The target was the SMI1/KNR4 family protein SUKH-1 from Micromonosporaceae.

Target sequence: MVDRTFPPLLAAALAAPFAVGHEGHDFEPFDEFDPAEEVTDWWRAWTGNDAAAEPPFRFFGMDGSGGQATLWVRDPSAPIDAQPVAFLGSEGELAVFARNLGDYVWLLANGVGPLELVDGLDREPQPIPALVALAPGEPRSVEVIAAGTEGLLDELEKFVEQVCNGPFDDDGEPF

Starting minibinder: MTIVEERVEKVLRQARKVYKFIKSPELRRELLELFEFFLENPDDFEKLREFNRQFSKLILEVRK

Here is the predicted structure of the unmutated complex.
Amino acid sequence: MVDRTFPPLLAAALAAPFAVGHEGHDFEPFDEFDPAEEVTDWWRAWTGNDAAAEPPFRFFGMDGSGGQATLWVRDPSAPIDAQPVAFLGSEGELAVFARNLGDYVWLLANGVGPLELVDGLDREPQPIPALVALAPGEPRSVEVIAAGTEGLLDELEKFVEQVCNGPFDDDGEPF
Amino acid sequence: MTIVEERVEKVLRQARKVYKFIKSPELRRELLELFEFFLENPDDFEKLREFNRQFSKLILEVRK
Repeated sequence: MVDRTFPPLLAAALAAPFAVGHEGHDFEPFDEFDPAEEVTDWWRAWTGNDAAAEPPFRFFGMDGSGGQATLWVRDPSAPIDAQPVAFLGSEGELAVFARNLGDYVWLLANGVGPLELVDGLDREPQPIPALVALAPGEPRSVEVIAAGTEGLLDELEKFVEQVCNGPFDDDGEPF
Repeated sequence: MTIVEERVEKVLRQARKVYKFIKSPELRRELLELFEFFLENPDDFEKLREFNRQFSKLILEVRK
């Protein structure tokens, strides 16, 4: 049986009321991780590499254009909670929101949508008490969370480039 | 712009990129039908998820 069940922290965070800004949610959460076959189909279409192996991603949500919010299983020997949280945008955008799930929940607890932050925060965020209560360990600020991702975006970009089988347009966008 | 309008714009941009490269009238029709499926209720995330799955399969077929 393929285990598609969210880790408890992720399931609880996605179930908490989360409305940020005037637009609502950044990502519509799934009920469970997408099946590996569907992730692989998406990855092959997106990278332009029809022979690509199953990628190390566990998709848990989607933005309004079909971009994927994902746990990035950089180290399969580590627990799923320790894996970074990333974004694979439908037009080739890449982001790493958090070095691990705990920091991702702290980002949400600060009242900041992950994509909202990348797109340019234009409001004063307010902490979300239910998420603050859920988030593990000592409080972590948006600045500290961002610093914790140092180097991870570069690593993700290199991985994506390695799979894409050569140059795209200068923007690196898939087909 | 509303969240729904932004979704439609992003999906339209993707559809336009792919449409340019489809030479098969049958595959062009499939793309248009898939887009119509999404437009029936563009704020329905389950329809967006299904669109995403079928769009990936269509792209792979176009590239055969």

All structures and outcomes here were computed, not measured.

## Trial 1: Phe21→Lys, Ser56→Ala, Leu60→Arg

On binder helix 3, Leu60 rested against target Asp41, Arg44 and Ala45, and Ser56 grazed the same target helix. Phe21, on helix 1, had no steady partner. This variant was predicted to underperform its parent, the starting design. It could not be docked reliably, leaving the responsible swap unclear.

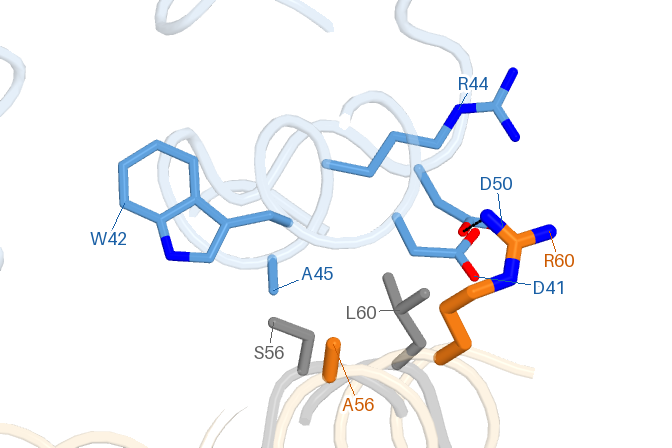
Leu60→Arg and Ser56→Ala near target Asp41, Arg44 and Ala45, with old side chains gray, new ones orange and target residues blue. Only one of the repeated predictions is pictured each time, with dashes for its possible hydrogen bonds; the text follows the consensus of the predictions, so the two can differ.

## Trial 2: Ile59→Tyr

Ile59, on helix 3, leaned on target Ala45. Once tyrosine was introduced, the predicted interaction weakened. No dependable pose emerged; perhaps the ring was too bulky there.

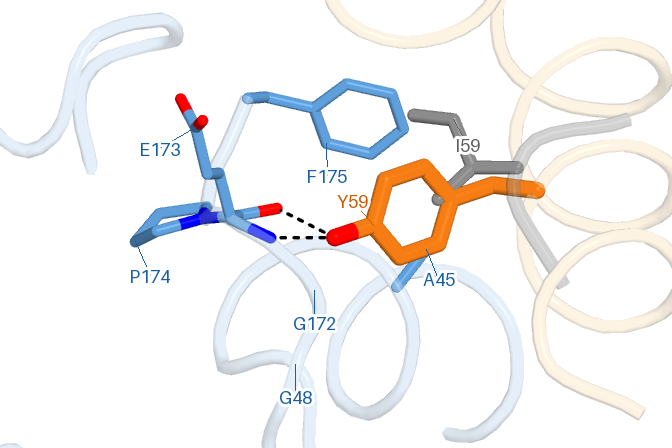
Ile59→Tyr near target Ala45, Gly48 and Phe175.

## Trial 3: Ser56→Thr

Ser56 only brushed target Asp41, Trp42 and Ala45. Predicted binding with threonine was far stronger than the parent's, and the swap was kept. Thr56 packed against Asp41, so its extra methyl group probably improved the fit, although binder Arg53 stopped packing against target Glu38.

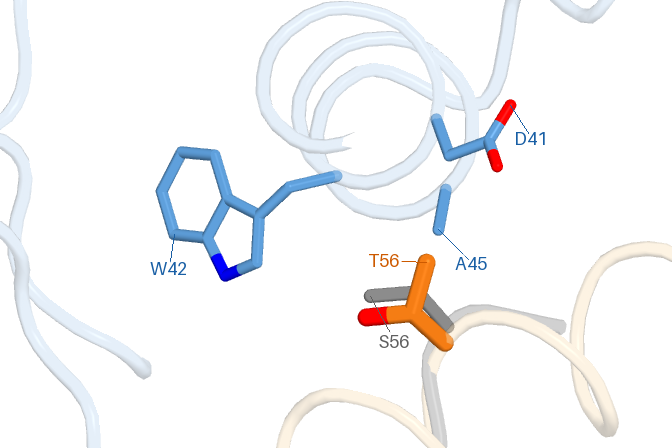
Ser56→Thr beside target Asp41, Trp42 and Ala45.

## Trial 4: Lys10→Arg, Phe45→Pro, Asn52→Phe

Lys10, on helix 1, touched target Ser65 and Glu91 and formed a salt bridge with Glu93. On helix 3, Phe45 covered target Glu28, Phe30 and Met62, and Asn52 also met Met62. With these swaps, the target was expected to be held far more weakly.

Arg10 added a bridge to target Glu91 and Phe52 extended to Ser65 and Gly66, but Pro45 retained only Glu28. The binder shifted, and its Leu48 left target Met62 and Gly64. The lost packing may have outweighed the gains in this combination.

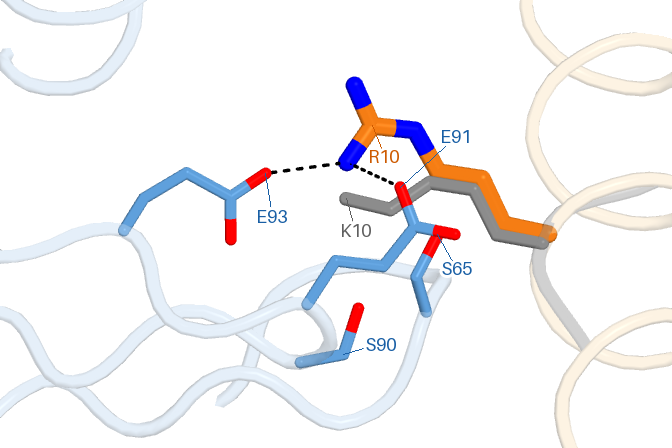
Lys10→Arg near target Ser65, Glu91 and Glu93.

## Trial 5: Glu6→Arg, Lys10→Arg, Phe45→Pro

Glu6, on helix 1, lacked a steady contact, while Lys10 paired with target Glu93 and Phe45 lay over Glu28, Phe30 and Met62. This binder outperformed the parent in the prediction, and all three swaps were carried forward.

Arg6 bridged to target Asp119, and Arg10 engaged Glu91 and Glu93 while hydrogen bonding to Ser65. Binder Ile3 and Arg7 gained packing on target Asp26, though Pro45 kept only Glu28 and binder Leu48 again lost its packing. Reversing the charge at position 6 plausibly suited this acidic surface, but the variant also differed from trial 4 in retaining Asn52.

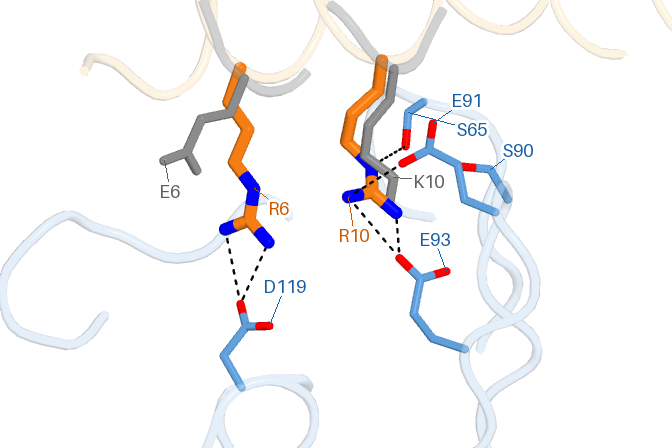
Glu6→Arg and Lys10→Arg with target Glu91, Glu93 and Asp119.

## Trial 6: Phe21→Tyr, Arg49→Val, Leu60→Tyr

Phe21 grazed target Phe175, Arg49 on helix 3 touched target Phe30 and paired with Asp34, and Leu60 sat against target Asp41, Arg44 and Ala45. After the swaps, the modelled interaction weakened sharply. No pose was trustworthy, and a lost salt bridge or crowding at position 60 could have been responsible.

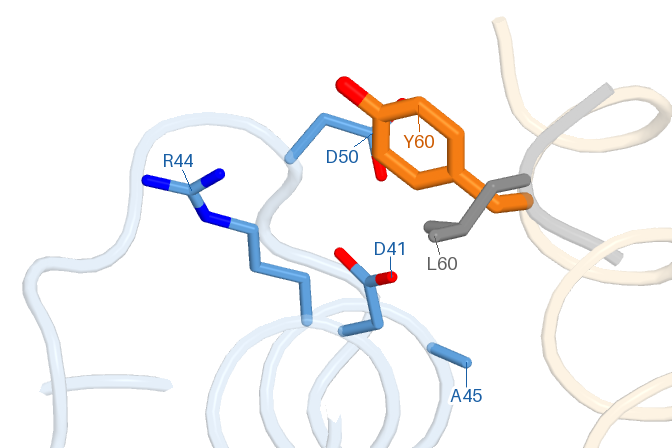
Leu60→Tyr, laid onto the parent's pose, near target Asp41, Arg44 and Ala45.

## Trial 7: Phe21→Lys, Pro42→Val, Asn52→Phe

Phe21 skimmed target Phe175, the binder's loop residue Pro42 had no steady partner, and Asn52 touched target Met62. Computed binding came out stronger, making this the new parent.

Lys21 packed against target Phe175 and hydrogen bonded to its backbone, while Val42 stayed unengaged. Phe52 spread across target Met62, Gly64, Ser65 and Gly66, where glycines probably leave room for a flat ring. Both Lys21 and Phe52 had appeared in losing combinations, so a group's result need not apply to each member.

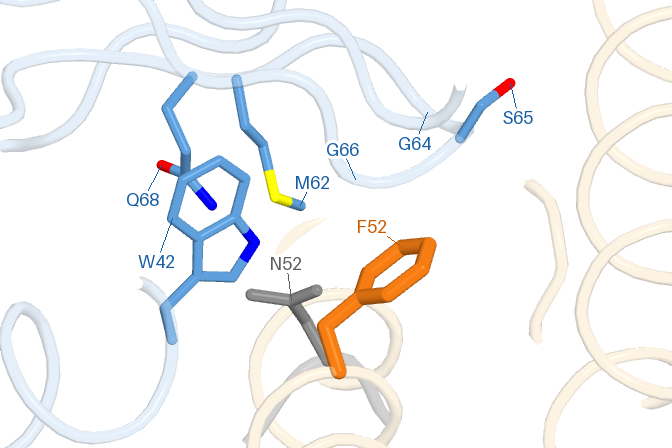
Asn52→Phe against target Met62, Gly64, Ser65 and Gly66.

## Trial 8: Arg10→Lys, Ala15→Val, Lys21→His

Along helix 1, Arg10 bridged target Glu91 and Glu93, Ala15 made no lasting contact, and Lys21 held target Phe175. The variant was expected to grip about equally tightly, and the parent stayed. Lys10 lost the Glu91 bridge, Val15 remained unengaged, and His21 touched target Asp169 and Phe175 without the hydrogen bond. New packing elsewhere, including binder Ile3 on target Glu23, may have compensated.

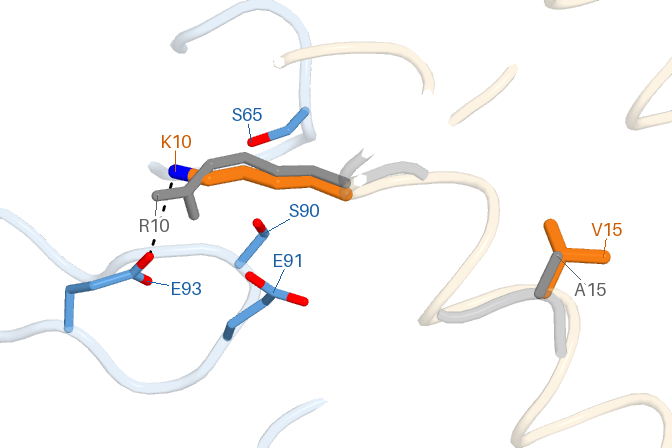
Arg10→Lys and Ala15→Val with target Ser65, Glu91 and Glu93.

## Trial 9: Val18→Pro, Phe52→Tyr, Leu60→Phe

Val18 touched target Phe175, Phe52 covered the target's Met62 patch, and Leu60 met the target helix around Arg44. This binder was predicted to fall far short of the parent. Its placement was uncertain. Proline may have disrupted helix 1, or the larger side chains may have fitted poorly.

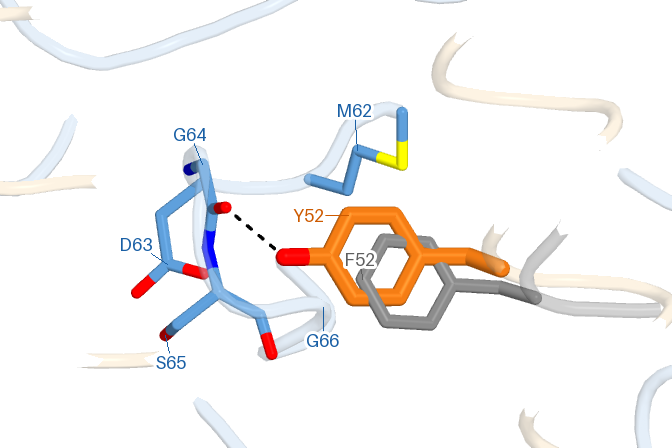
Phe52→Tyr near target Met62, Gly64 and Gly66.

## Trial 10: Phe38→Trp, Phe52→Leu, Leu60→Ile

Phe38, on helix 2, hardly reached target Gly64, while Phe52 and Leu60 packed around target Met62 and Arg44, respectively. With the swaps in place, the predicted interaction weakened greatly. No reliable pose remained. All three positions stayed hydrophobic, which suggests that shape mattered.

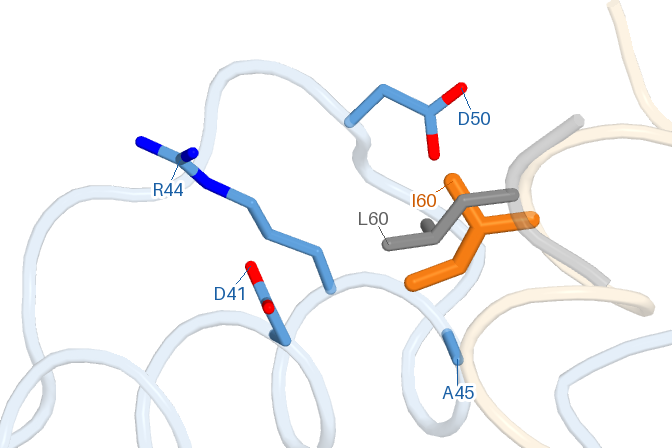
Leu60→Ile, laid onto the parent's pose, beside target Asp41, Arg44 and Ala45.

## Trial 11: Arg49→Tyr

Arg49 lay along target Phe30 and Met62 and bridged to Asp34. Predicted affinity with tyrosine was lower than the parent's. Tyr49 preserved the packing but offered Asp34 a hydrogen bond in place of the salt bridge, and binder Arg7 lost its bridges to target Asp26 and Glu28. The positive charge therefore seemed useful.

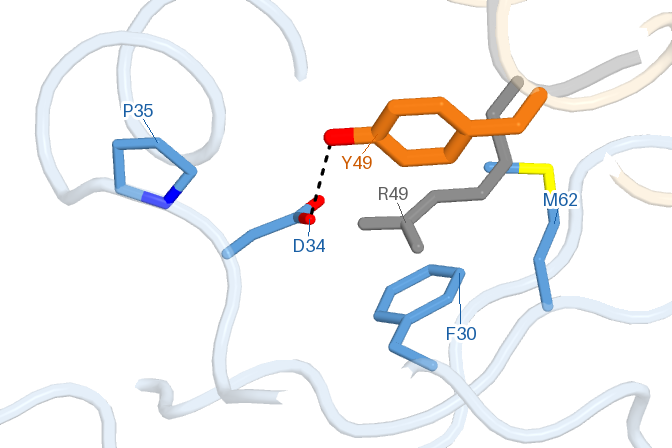
Arg49→Tyr with target Phe30, Asp34 and Met62.

## Trial 12: Met1→Ala, Lys17→Asn, Val18→Ile

Met1 brushed target Glu23. On helix 1, Lys17 paired with target Asp169 and touched Glu173, and Val18 met target Phe175. The swaps were expected to loosen the hold considerably. None of the replacements made steady contact, so losing the target's C-terminal tail was a likely cause.

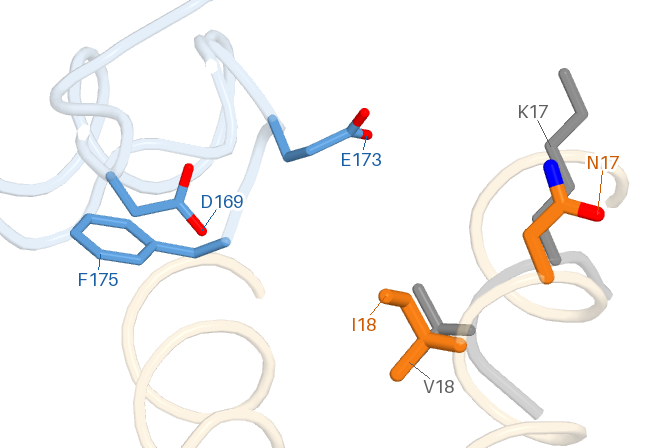
Lys17→Asn and Val18→Ile near target Asp169, Glu173 and Phe175.

## Trial 13: Ile3→Tyr, Gln14→Glu, Leu48→Ala

Ile3 touched target His25 and Asp26, Gln14 hydrogen bonded to target Ser90 and the Ser65 backbone, and Leu48 grazed target Met62 and Gly64. In the prediction, this binder badly underperformed the parent.

The pose moved, with Tyr3 reaching target Glu28 and Gly64 and Ala48 out of contact. Binder Arg6 and Arg7 lost their bridges to target Asp119 and Asp26. Glu14 sat near target Glu91, so repulsion may have contributed.

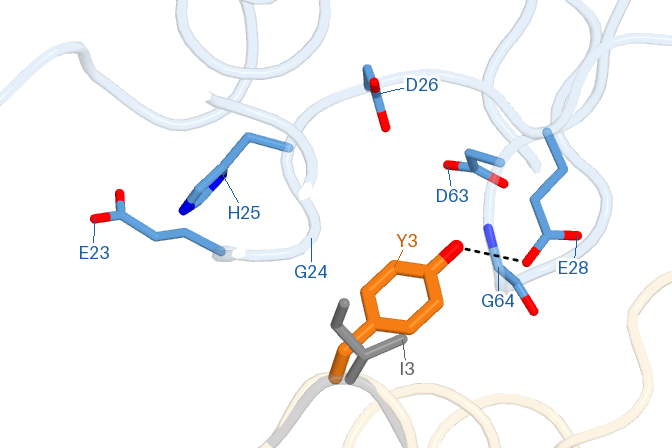
Ile3→Tyr near target His25, Asp26, Glu28 and Gly64.

## Trial 14: Met1→Gln, Asp43→Glu, Arg63→Asn

Binder Met1 and Asp43 had little or no contact. Arg63, ending helix 3, hydrogen bonded to the backbone of target Arg44 and Ala45 and bridged to Asp50. Once they were replaced, the computed interaction weakened severely. No convincing pose was found, plausibly because short, neutral asparagine could not reproduce arginine's contacts.

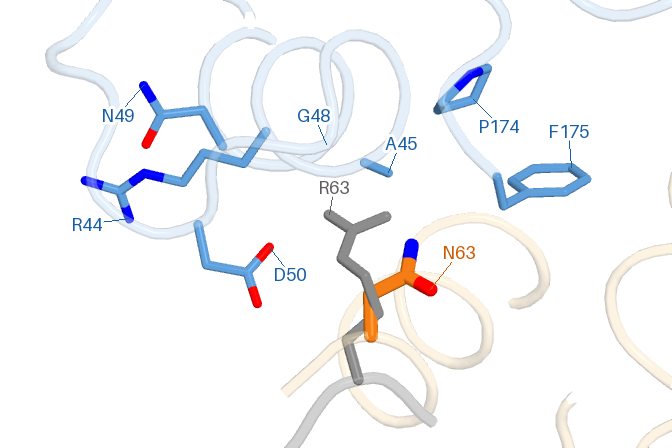
Arg63→Asn, laid onto the parent's pose, near target Arg44, Ala45 and Asp50.

## Trial 15: Arg6→Leu, Arg7→Asp, Arg49→Tyr

Arg6 paired with target Asp119, Arg7 with target Asp26 and Glu28, and Arg49 with target Asp34. Predicted binding fell far below the parent's. The variant could not be placed reliably, probably because it shed three positive charges and added an acid facing an acidic surface.

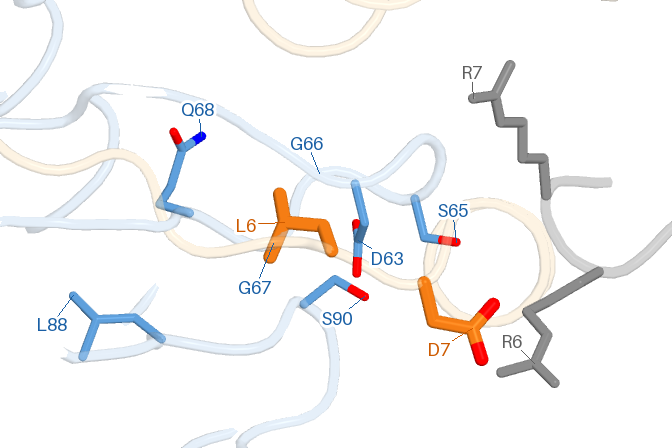
Arg6→Leu and Arg7→Asp, laid onto the parent's pose, with target Asp63, Ser65 and Ser90.

## Trial 16: Gln14→His

Gln14, on helix 1, hydrogen bonded to target Ser65 and Ser90 and touched Phe175. With histidine, the target was expected to be held about as tightly, and the parent was retained. His14 merely grazed Phe175, suggesting that those hydrogen bonds were dispensable.

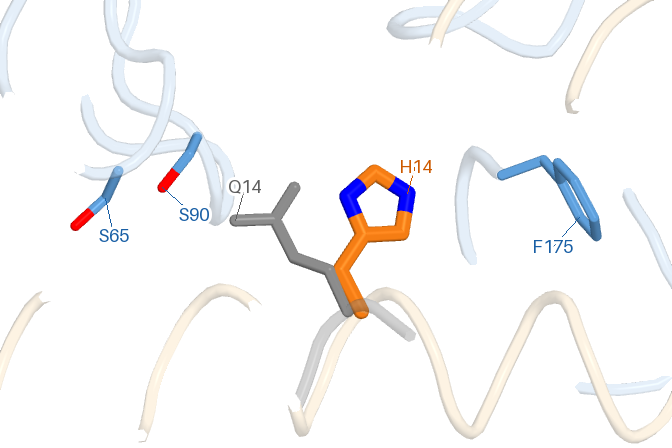
Gln14→His near target Ser65, Ser90 and Phe175.

## Trial 17: Arg7→Asn, Arg10→Val, Arg53→Ile

Arg7 bridged target Asp26 and Glu28, Arg10 target Glu91 and Glu93, and Arg53 target Glu38. This binder was predicted to perform far worse than the parent. It had no dependable pose, most likely because neutral replacements could not maintain those salt bridges.

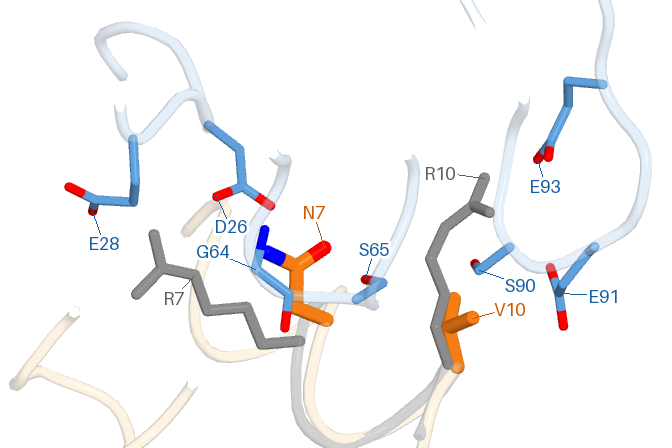
Arg7→Asn and Arg10→Val, laid onto the parent's pose, near target Asp26, Glu28, Glu91 and Glu93.

## What the predictions favor

The best design came from trial 7 and was predicted to bind far better than the start. It carried Glu6→Arg, Lys10→Arg, Phe21→Lys, Pro42→Val, Phe45→Pro, Asn52→Phe and Ser56→Thr.

Final sequence: MTIVERRVERVLRQARKVYKKIKSPELRRELLELFEFFLENVDDPEKLREFFRQFTKLILEVRK

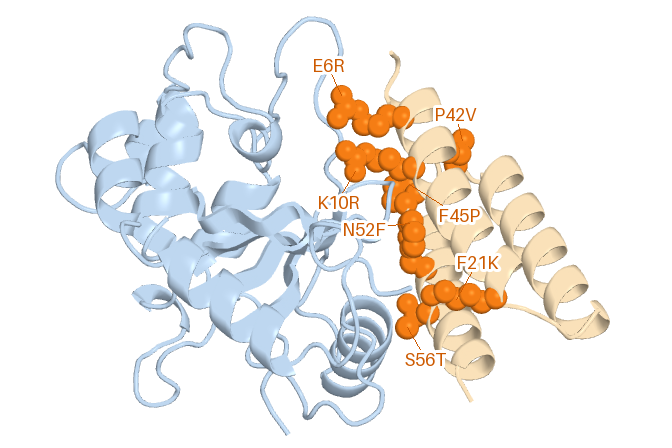
The final complex, with the target pale blue, the binder pale orange and side chains that differ from the start as orange spheres.

The predictions favor long, positive side chains facing this target's acids. On binder helix 1, Arg6, Arg7, Arg10, Arg13 and Lys17 supply them, and on helix 3, Arg49, Arg53 and Arg63 pair with target Asp34, Glu38 and Asp50.

They also favor closely fitted packing: Phe52 over target Met62 and the nearby glycines, Thr56, Ile59 and Leu60 against the target helix from Asp41 to Ala45, and Val18 and Lys21 at target Phe175. Among the retained swaps, only Ser56→Thr was tested alone.

Histidine at binder position 14 appears tolerated, whereas tyrosine at 49 or 59 is disfavored. The combined swaps argue, less directly, against neutralizing the bridging residues, placing acids at 7 or 14, putting proline at 18, or replacing Leu60.